# Nanobody edits against the glycine cleavage system H protein

An aspartate in a loop of the glycine cleavage system H protein from Bacillota marked this binding site, offering hydrogen bonds beside a helical surface of leucines and charged residues. All structures here were computed, and the effect of each edit was judged from the predicted interface, with nothing measured experimentally.

Target sequence: MAVEQPQQWRVPEDRRYDDRHQWYLLIGSTVTVGITDYTQDTAGDILYLSVPRVGARIQAGEPMGSVESGKWVGQIYAPFDGVVVDANPRVEEDPQLLNRDPYGAGWICKIRPNRSEDVHRLLSPREYQALLLSLAAGSAH

Starting nanobody: QLQLVESGGGLVQAGGSMRLSCAASRNSFFIYMGWHRQAPGKQRELVAKIGSYTIEYADSVKGRFTISRDNTKNTVYLQMNSLKVEDTAVYYCAALSGDDAKQYWGQGTQVTVSS

Structure prediction before any mutation:
Amino acid sequence: MAVEQPQQWRVPEDRRYDDRHQWYLLIGSTVTVGITDYTQDTAGDILYLSVPRVGARIQAGEPMGSVESGKWVGQIYAPFDGVVVDANPRVEEDPQLLNRDPYGAGWICKIRPNRSEDVHRLLSPREYQALLLSLAAGSAH
Amino acid sequence: QLQLVESGGGLVQAGGSMRLSCAASRNSFFIYMGWHRQAPGKQRELVAKIGSYTIEYADSVKGRFTISRDNTKNTVYLQMNSLKVEDTAVYYCAALSGDDAKQYWGQGTQVTVSS
């Protein structure tokens, strides 16, 4: 007999989120980007990750990387216009770091937004929790 | 109290088109807005949902229905093309408010597709 862990996904309170299930941590003028616990859990074991190139210009809504598991292929999207200023070499070498530590060592890239006010369009932890609850209430969507 | 008001439903022939609208009674930040439908004897199902960056459609309506929103009017639209008898249902507007983290529903509007 197995006792299942609760299927609630963790939502740290120190960062912001979007409806693509990416997280964003603002420190100074730089935003660190990763995937949420929801994404890593629903994707399963991540096998391949393409990180954005340092120095790349990004536009809001454009893909800037990709994530692949055995059952899912997804894009990493730019949240707003900006420039990639750092990329995590460890997640390319060990993509399952996104499964083990999505909010820490599993960070994907850091960006500098063109307009600092664009960060305000991101969801708070409470708003993201509400989104996740609506997905559970909508019956596994 | 926040209310969602649907309009645009009615009777249409198969193969025809119809546009639904849903307006929120006041300005609010909506994490998403969308449409669900419930056919007689069936469970309510998602039709389409639009957030800040994402759009989602039920498989049964992909390529035929288009969701859009006008944030300046707090209004969401559903353009329904190539309608089938199977699309007959009550269509409900839904919105998740970021201001209070609650999901709101409209009263529904009937769409009837005749052969």

Residues are numbered sequentially along each chain, without an antibody numbering scheme. At the start, binder S52, Y53 and T54 in CDR2 hydrogen-bonded to that aspartate, target D19. Binder F29, I31 and Y32 in CDR1 and L96 in CDR3 covered target L123, E127, A130, L131 and S134. Each mutant was compared with the parent sequence, meaning the best design up to that point.

## G51->P

Binder G51 in CDR2, which only grazed target D19, became proline. The mutant ranked lower, and the model could not place it reliably on the target. Proline restricts the backbone and may have distorted the neighbouring residues that bonded to D19.

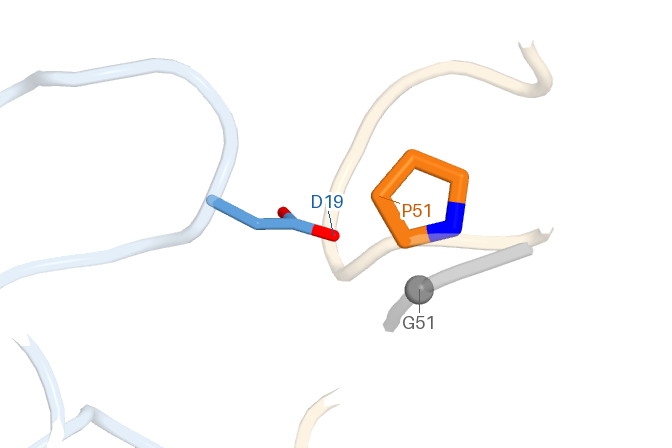
G51->P laid onto the parent's pose near target D19, with the old side chain gray, the new one orange and target residues blue. Only one of the repeated predictions is pictured each time, with dashes for its possible hydrogen bonds; the discussion ignores those that don't recur across predictions.

## G98->I

In CDR3, binder G98 lay just within reach of target E127. Isoleucine here was predicted to bind worse and gave no dependable pose. A branched side chain may have crowded the helix, or the loop may have needed glycine's flexibility.

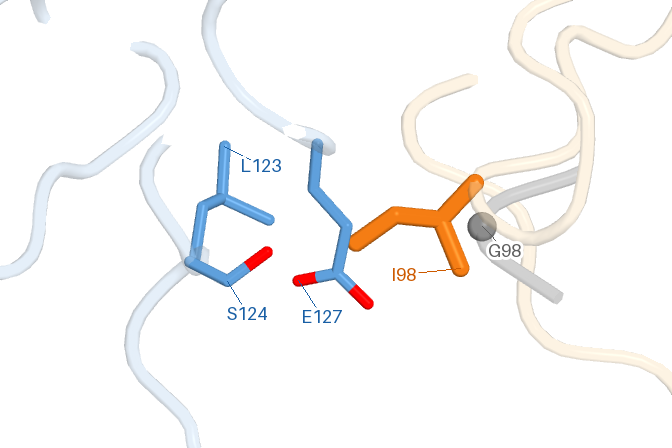
G98->I laid onto the parent's pose, with target L123, S124 and E127.

## Y53->N/G98->I

The same isoleucine near target E127 was paired with asparagine at binder Y53. The tyrosine had rested against target D18 and R20, bonded through its backbone to D19, and made a hydrogen bond to the backbone of P79. The pair ranked worse, with its placement uncertain. Since G98->I had already ranked lower alone, the asparagine's effect remained unknown.

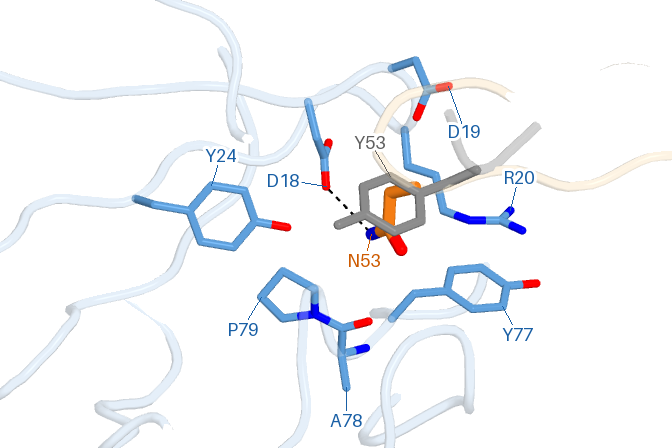
Y53->N among target residues including D18, D19, R20 and P79.

## Y53->F/G98->Y

Phenylalanine kept the ring of binder Y53 that lay against target D18 and R20 but removed its hydroxyl, while tyrosine replaced binder G98 beside target E127. These edits were expected to hurt, and no convincing complex emerged. Loss of the bond to target P79 or added bulk in CDR3 could have contributed, but the two were not separated.

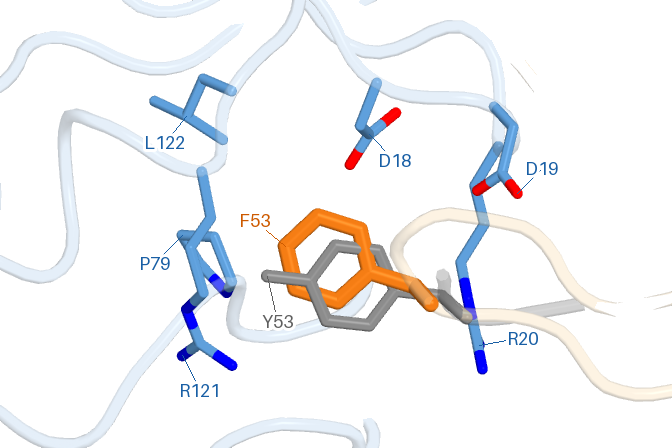
Y53->F with target D18, D19, R20, P79, R121 and L122.

## A101->V

Binder A101 in CDR3 brushed target R126 and A130 and was enlarged to valine. This mutant ranked below the parent sequence and left no trustworthy contacts to inspect. Valine branches close to the backbone, a shape that perhaps fitted poorly against the helix.

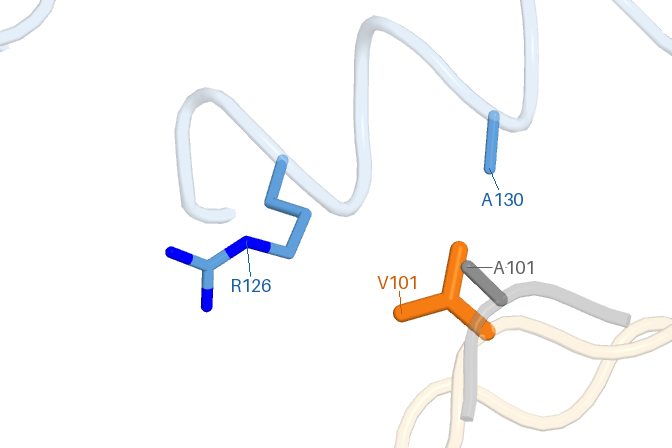
A101->V beside target R126 and A130.

## G98->H

Histidine put a polar ring on binder G98, previously in marginal contact with target E127. Predicted binding was worse, and the pose was unresolved. With both histidine and isoleucine unfavourable alone, size or backbone freedom seemed a likelier cause than polarity.

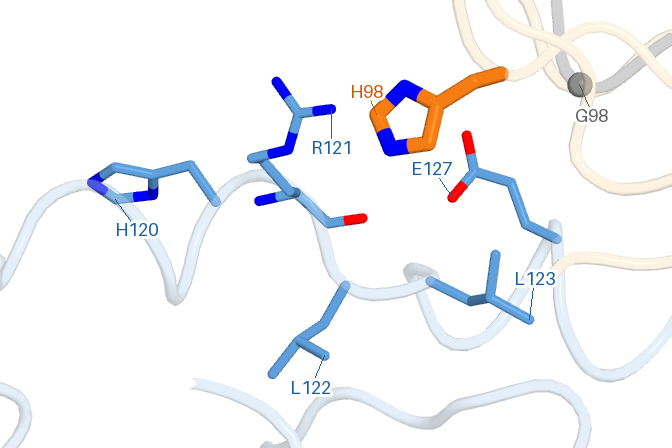
G98->H with target H120, R121, L122, L123 and E127.

## I31->L

Binder I31 in CDR1, nestled among target L123, E127 and L131, was changed to its isomer leucine. The mutant ranked worse and could not be positioned with confidence. Because size and hydrophobicity hardly changed, this patch probably depended on the particular shape of isoleucine.

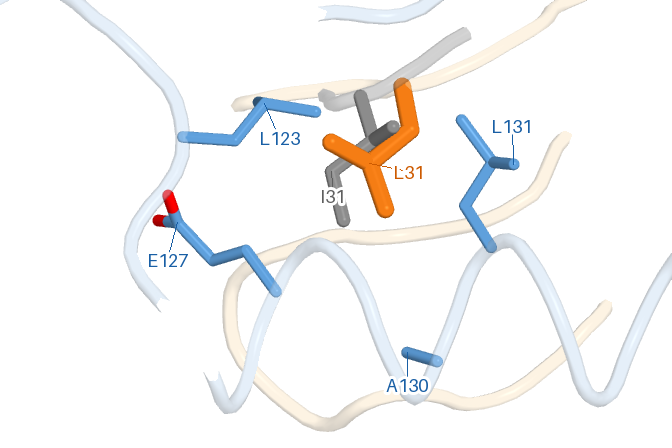
I31->L facing target L123, E127, A130 and L131.

## A101->L

Leucine replaced binder A101, whose methyl group had scarcely reached target R126 and A130. The mutant ranked higher and became the parent sequence. L101 packed against target R126, E127 and A130. Leucine branches one carbon farther out than valine, which plausibly let it reach A130 and the aliphatic stems of the charged residues without crowding its own backbone.

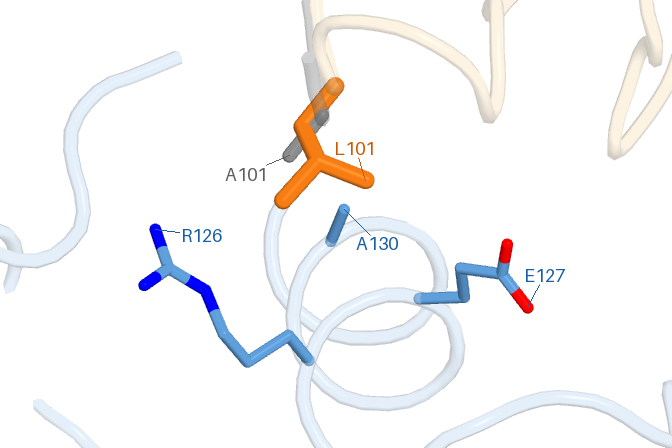
A101->L with target R126, E127 and A130.

## F29->V

The ring of binder F29 in CDR1 lay on target L123 and E127. Shrinking it to valine was predicted to make binding far worse. No reliable pose remained, but the shorter side chain presumably could not cover the surface that the ring had buried.

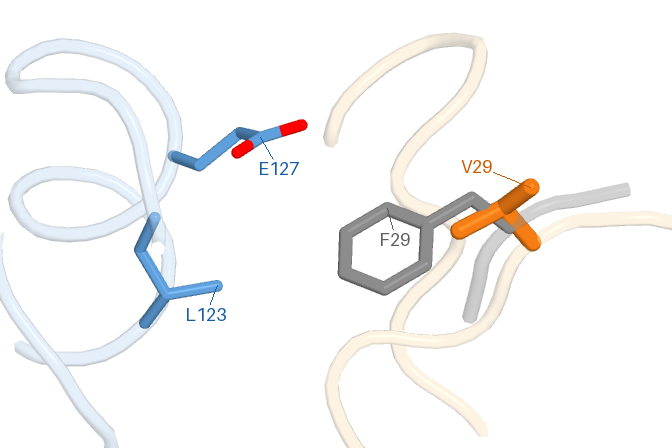
F29->V beside target L123 and E127.

## S52->N/L101->A

Binder S52, which had a backbone hydrogen bond to target D19, became asparagine, and binder L101, against target R126, E127 and A130, reverted to alanine. The mutant ranked far lower, without a settled pose. Giving up the leucine's packing probably explained some of the drop, while the asparagine's share was unknown.

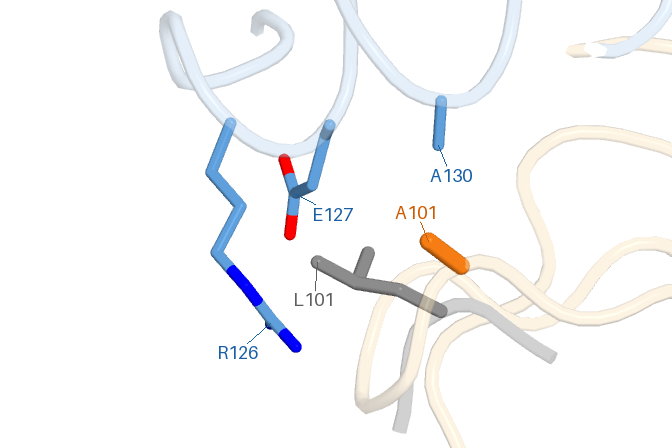
L101->A with target R126, E127 and A130.

## Y53->R/L96->M

Arginine replaced binder Y53, then packed along target D18, D19 and R20 and bonded to D19 and P79. Methionine replaced binder L96, which touched target A130. Together they were expected to hurt greatly, and the binding arrangement became uncertain. Arginine might have been repelled by target R20, or flexible methionine might have fitted the helix less snugly; neither was tested alone.

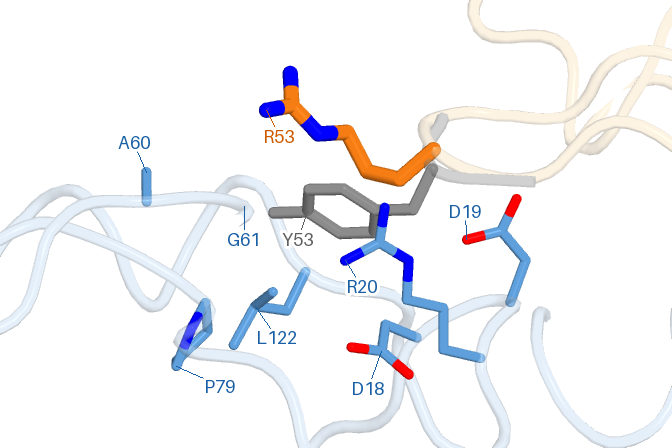
Y53->R laid onto the parent's pose, near target residues including D18, D19, R20 and P79.

## Y32->W/T54->N

Binder Y32, resting on target L131 in this parent sequence, became tryptophan. Binder T54, which touched target D19 and R20 and bonded to D19 through both backbone and side chain, became asparagine. The mutant ranked far better, and both edits were carried forward.

W32 packed against target S134 and hydrogen-bonded to it. N54 kept the backbone bond and packing with D19 but lost the side-chain bond and the R20 contact, and binder Y53 stopped packing against D19. The indole's broad face and NH donor may have suited the helix at S134, but the contacts did not readily explain so large a gain, and neither edit could be credited alone.

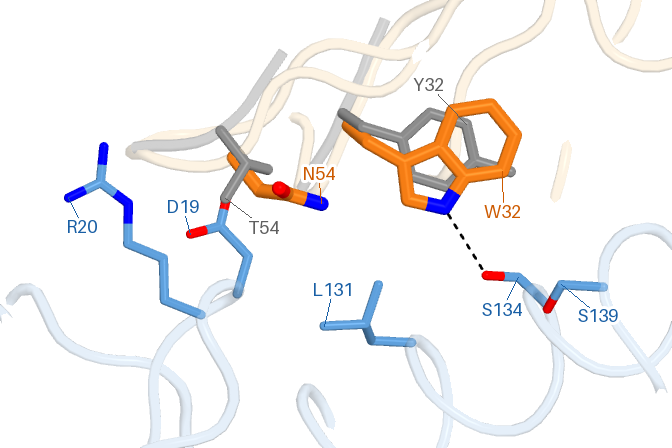
Y32->W/T54->N with target D19, R20, L131, S134 and S139.

## Y53->Q

Binder Y53 now lay against target D18 and R20, with backbone bonds to D19 and R20 and a bond to the backbone of P79. Glutamine in its place ranked about the same, and the parent sequence kept tyrosine. Q53 preserved the backbone bonds and R20 packing while losing D18 and P79. In this background, the main chain apparently mattered more than the ring or hydroxyl.

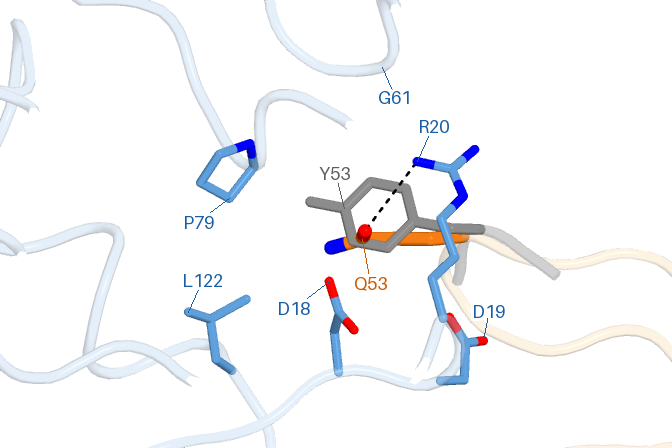
Y53->Q among target residues including D18, D19, R20 and P79.

## W32->F

Phenylalanine replaced binder W32, which had both packed against and bonded to target S134. The mutant was predicted to bind worse. F32 touched target L131 and S134, and binder F29 regained target E127, but the hydrogen bond was gone. The added packing seemingly could not make up for a smaller ring with no donor for the serine.

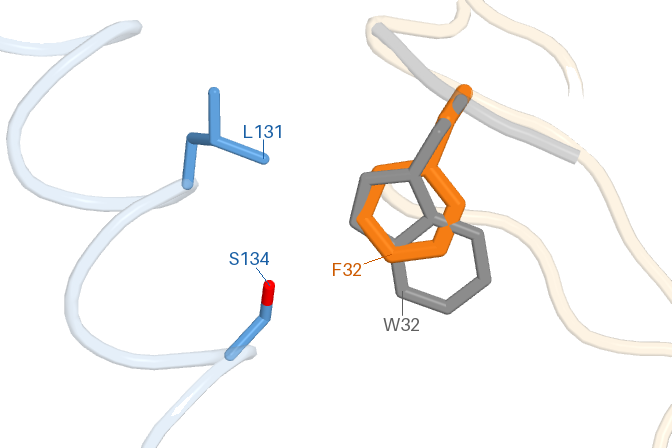
W32->F beside target L131 and S134.

## F29->L/G98->L

Leucines replaced binder F29, which sat on target L123, and binder G98, at the edge of target E127. This combination ranked lower. L98 did pack against E127, but L29 held no consistent contact with the target. A side chain could therefore fit at position 98, although any benefit was unproven. Losing the ring was a plausible cost, in keeping with F29->V.

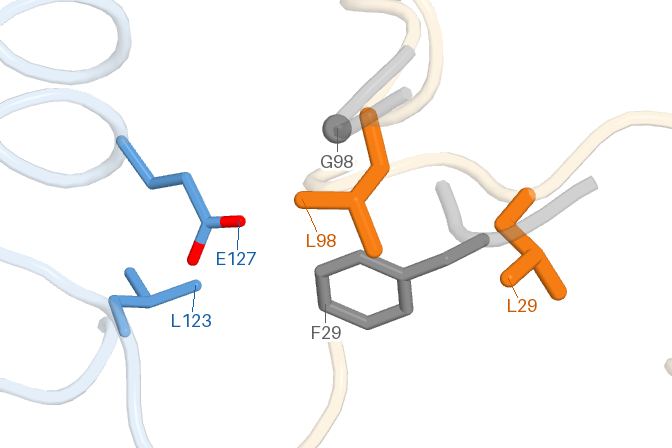
F29->L/G98->L with target L123 and E127.

## S52->R

Binder S52, engaged only through its backbone bond to target D19, became arginine. The edit was expected to help and joined the parent sequence. R52 kept the D19 bond and added a hydrogen bond to the backbone of target R121. Its length probably brought a donor to a carbonyl beyond serine's reach. Positive charge may also have suited the acidic loop, though no salt bridge was seen.

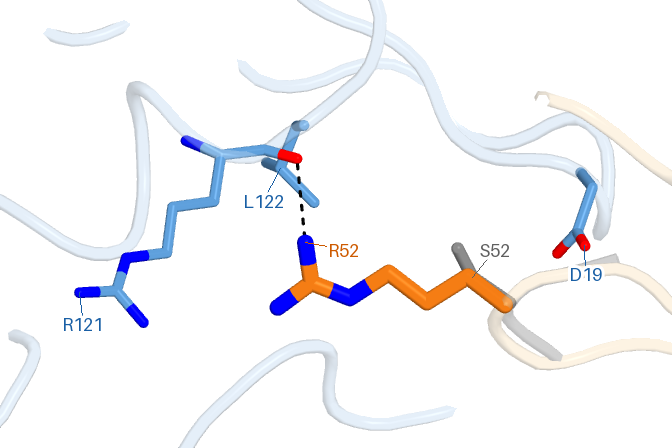
S52->R with target D19, R121 and L122.

## K49->V

Binder K49, at the start of CDR2, made only glancing contact with target L135. With valine there, the mutant ranked far worse and had no credible pose. So slight a contact did not explain the drop; lysine may have supported the loop's shape or complemented the target's overall negative charge.

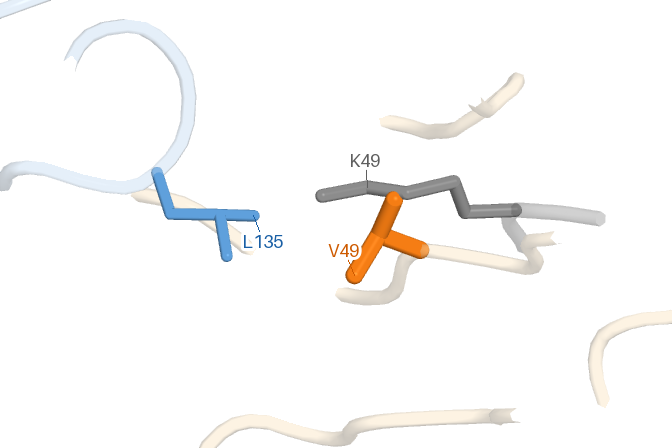
K49->V near target L135.

## G51->K/R52->D

Lysine replaced binder G51, on the fringe of target D19, and aspartate replaced binder R52, which bonded to D19 and the backbone of target R121. Predicted binding was far worse, and the model found no firm placement. Aspartate could not supply arginine's side-chain donors and may have repelled D19, while lysine may have crowded the loop. Their separate effects were unknown.

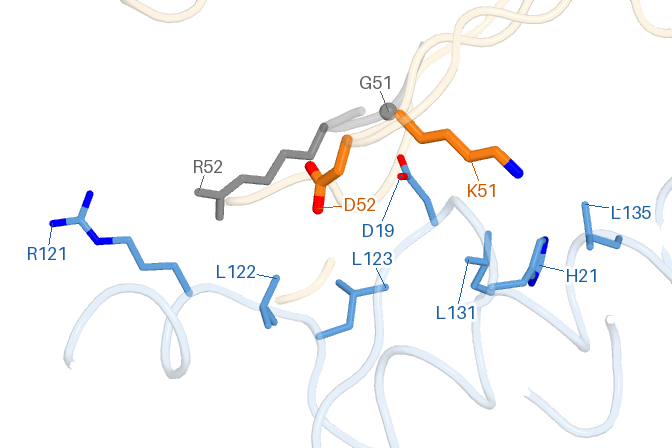
G51->K/R52->D laid onto the parent's pose, with target residues including D19, H21 and R121.

## Y32->W/S52->R/T54->N/A101->L

The best design overall carried these four edits, ranked far higher than the start, and had a confidently predicted interface. Its framework residue Q43 also touched target H141, a contact that no edit probed.

Final nanobody: QLQLVESGGGLVQAGGSMRLSCAASRNSFFIWMGWHRQAPGKQRELVAKIGRYNIEYADSVKGRFTISRDNTKNTVYLQMNSLKVEDTAVYYCAALSGDDLKQYWGQGTQVTVSS

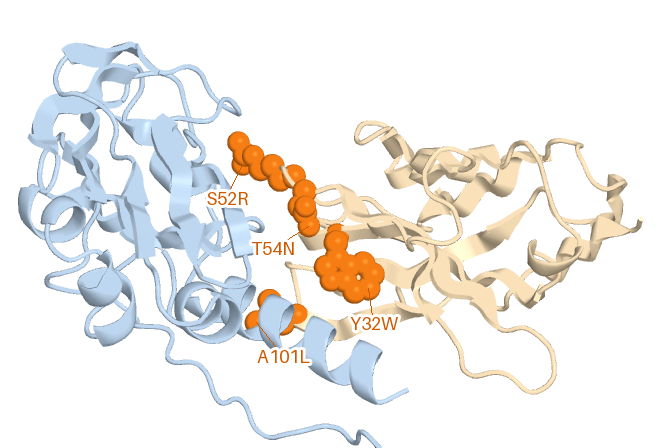
The final complex, with the target pale blue, the binder pale orange and side chains that differ from the start as orange spheres.

At the target's D19 loop, the predictions favored backbone hydrogen bonds from binder positions 52 to 54, with a long donor, arginine, at 52 reaching the backbone of target R121. Position 53 accepted tyrosine or glutamine, while asparagine at 54 was supported only in combination with W32.

Along the target's helical surface, they favored closely fitted hydrophobic side chains: binder F29 on target L123, I31 among L123, E127 and L131, L96 on A130, and L101 across R126, E127 and A130. At binder position 32, they preferred a large ring able to hydrogen-bond to target S134.

The predictions argued against valine at binder positions 29, 49 and 101, leucine at 31 and phenylalanine at 32. Every mutant that replaced G51 or G98 also ranked lower, though several carried a second edit. Those glycines and K49 appeared best left in place, despite how little of the target they touched.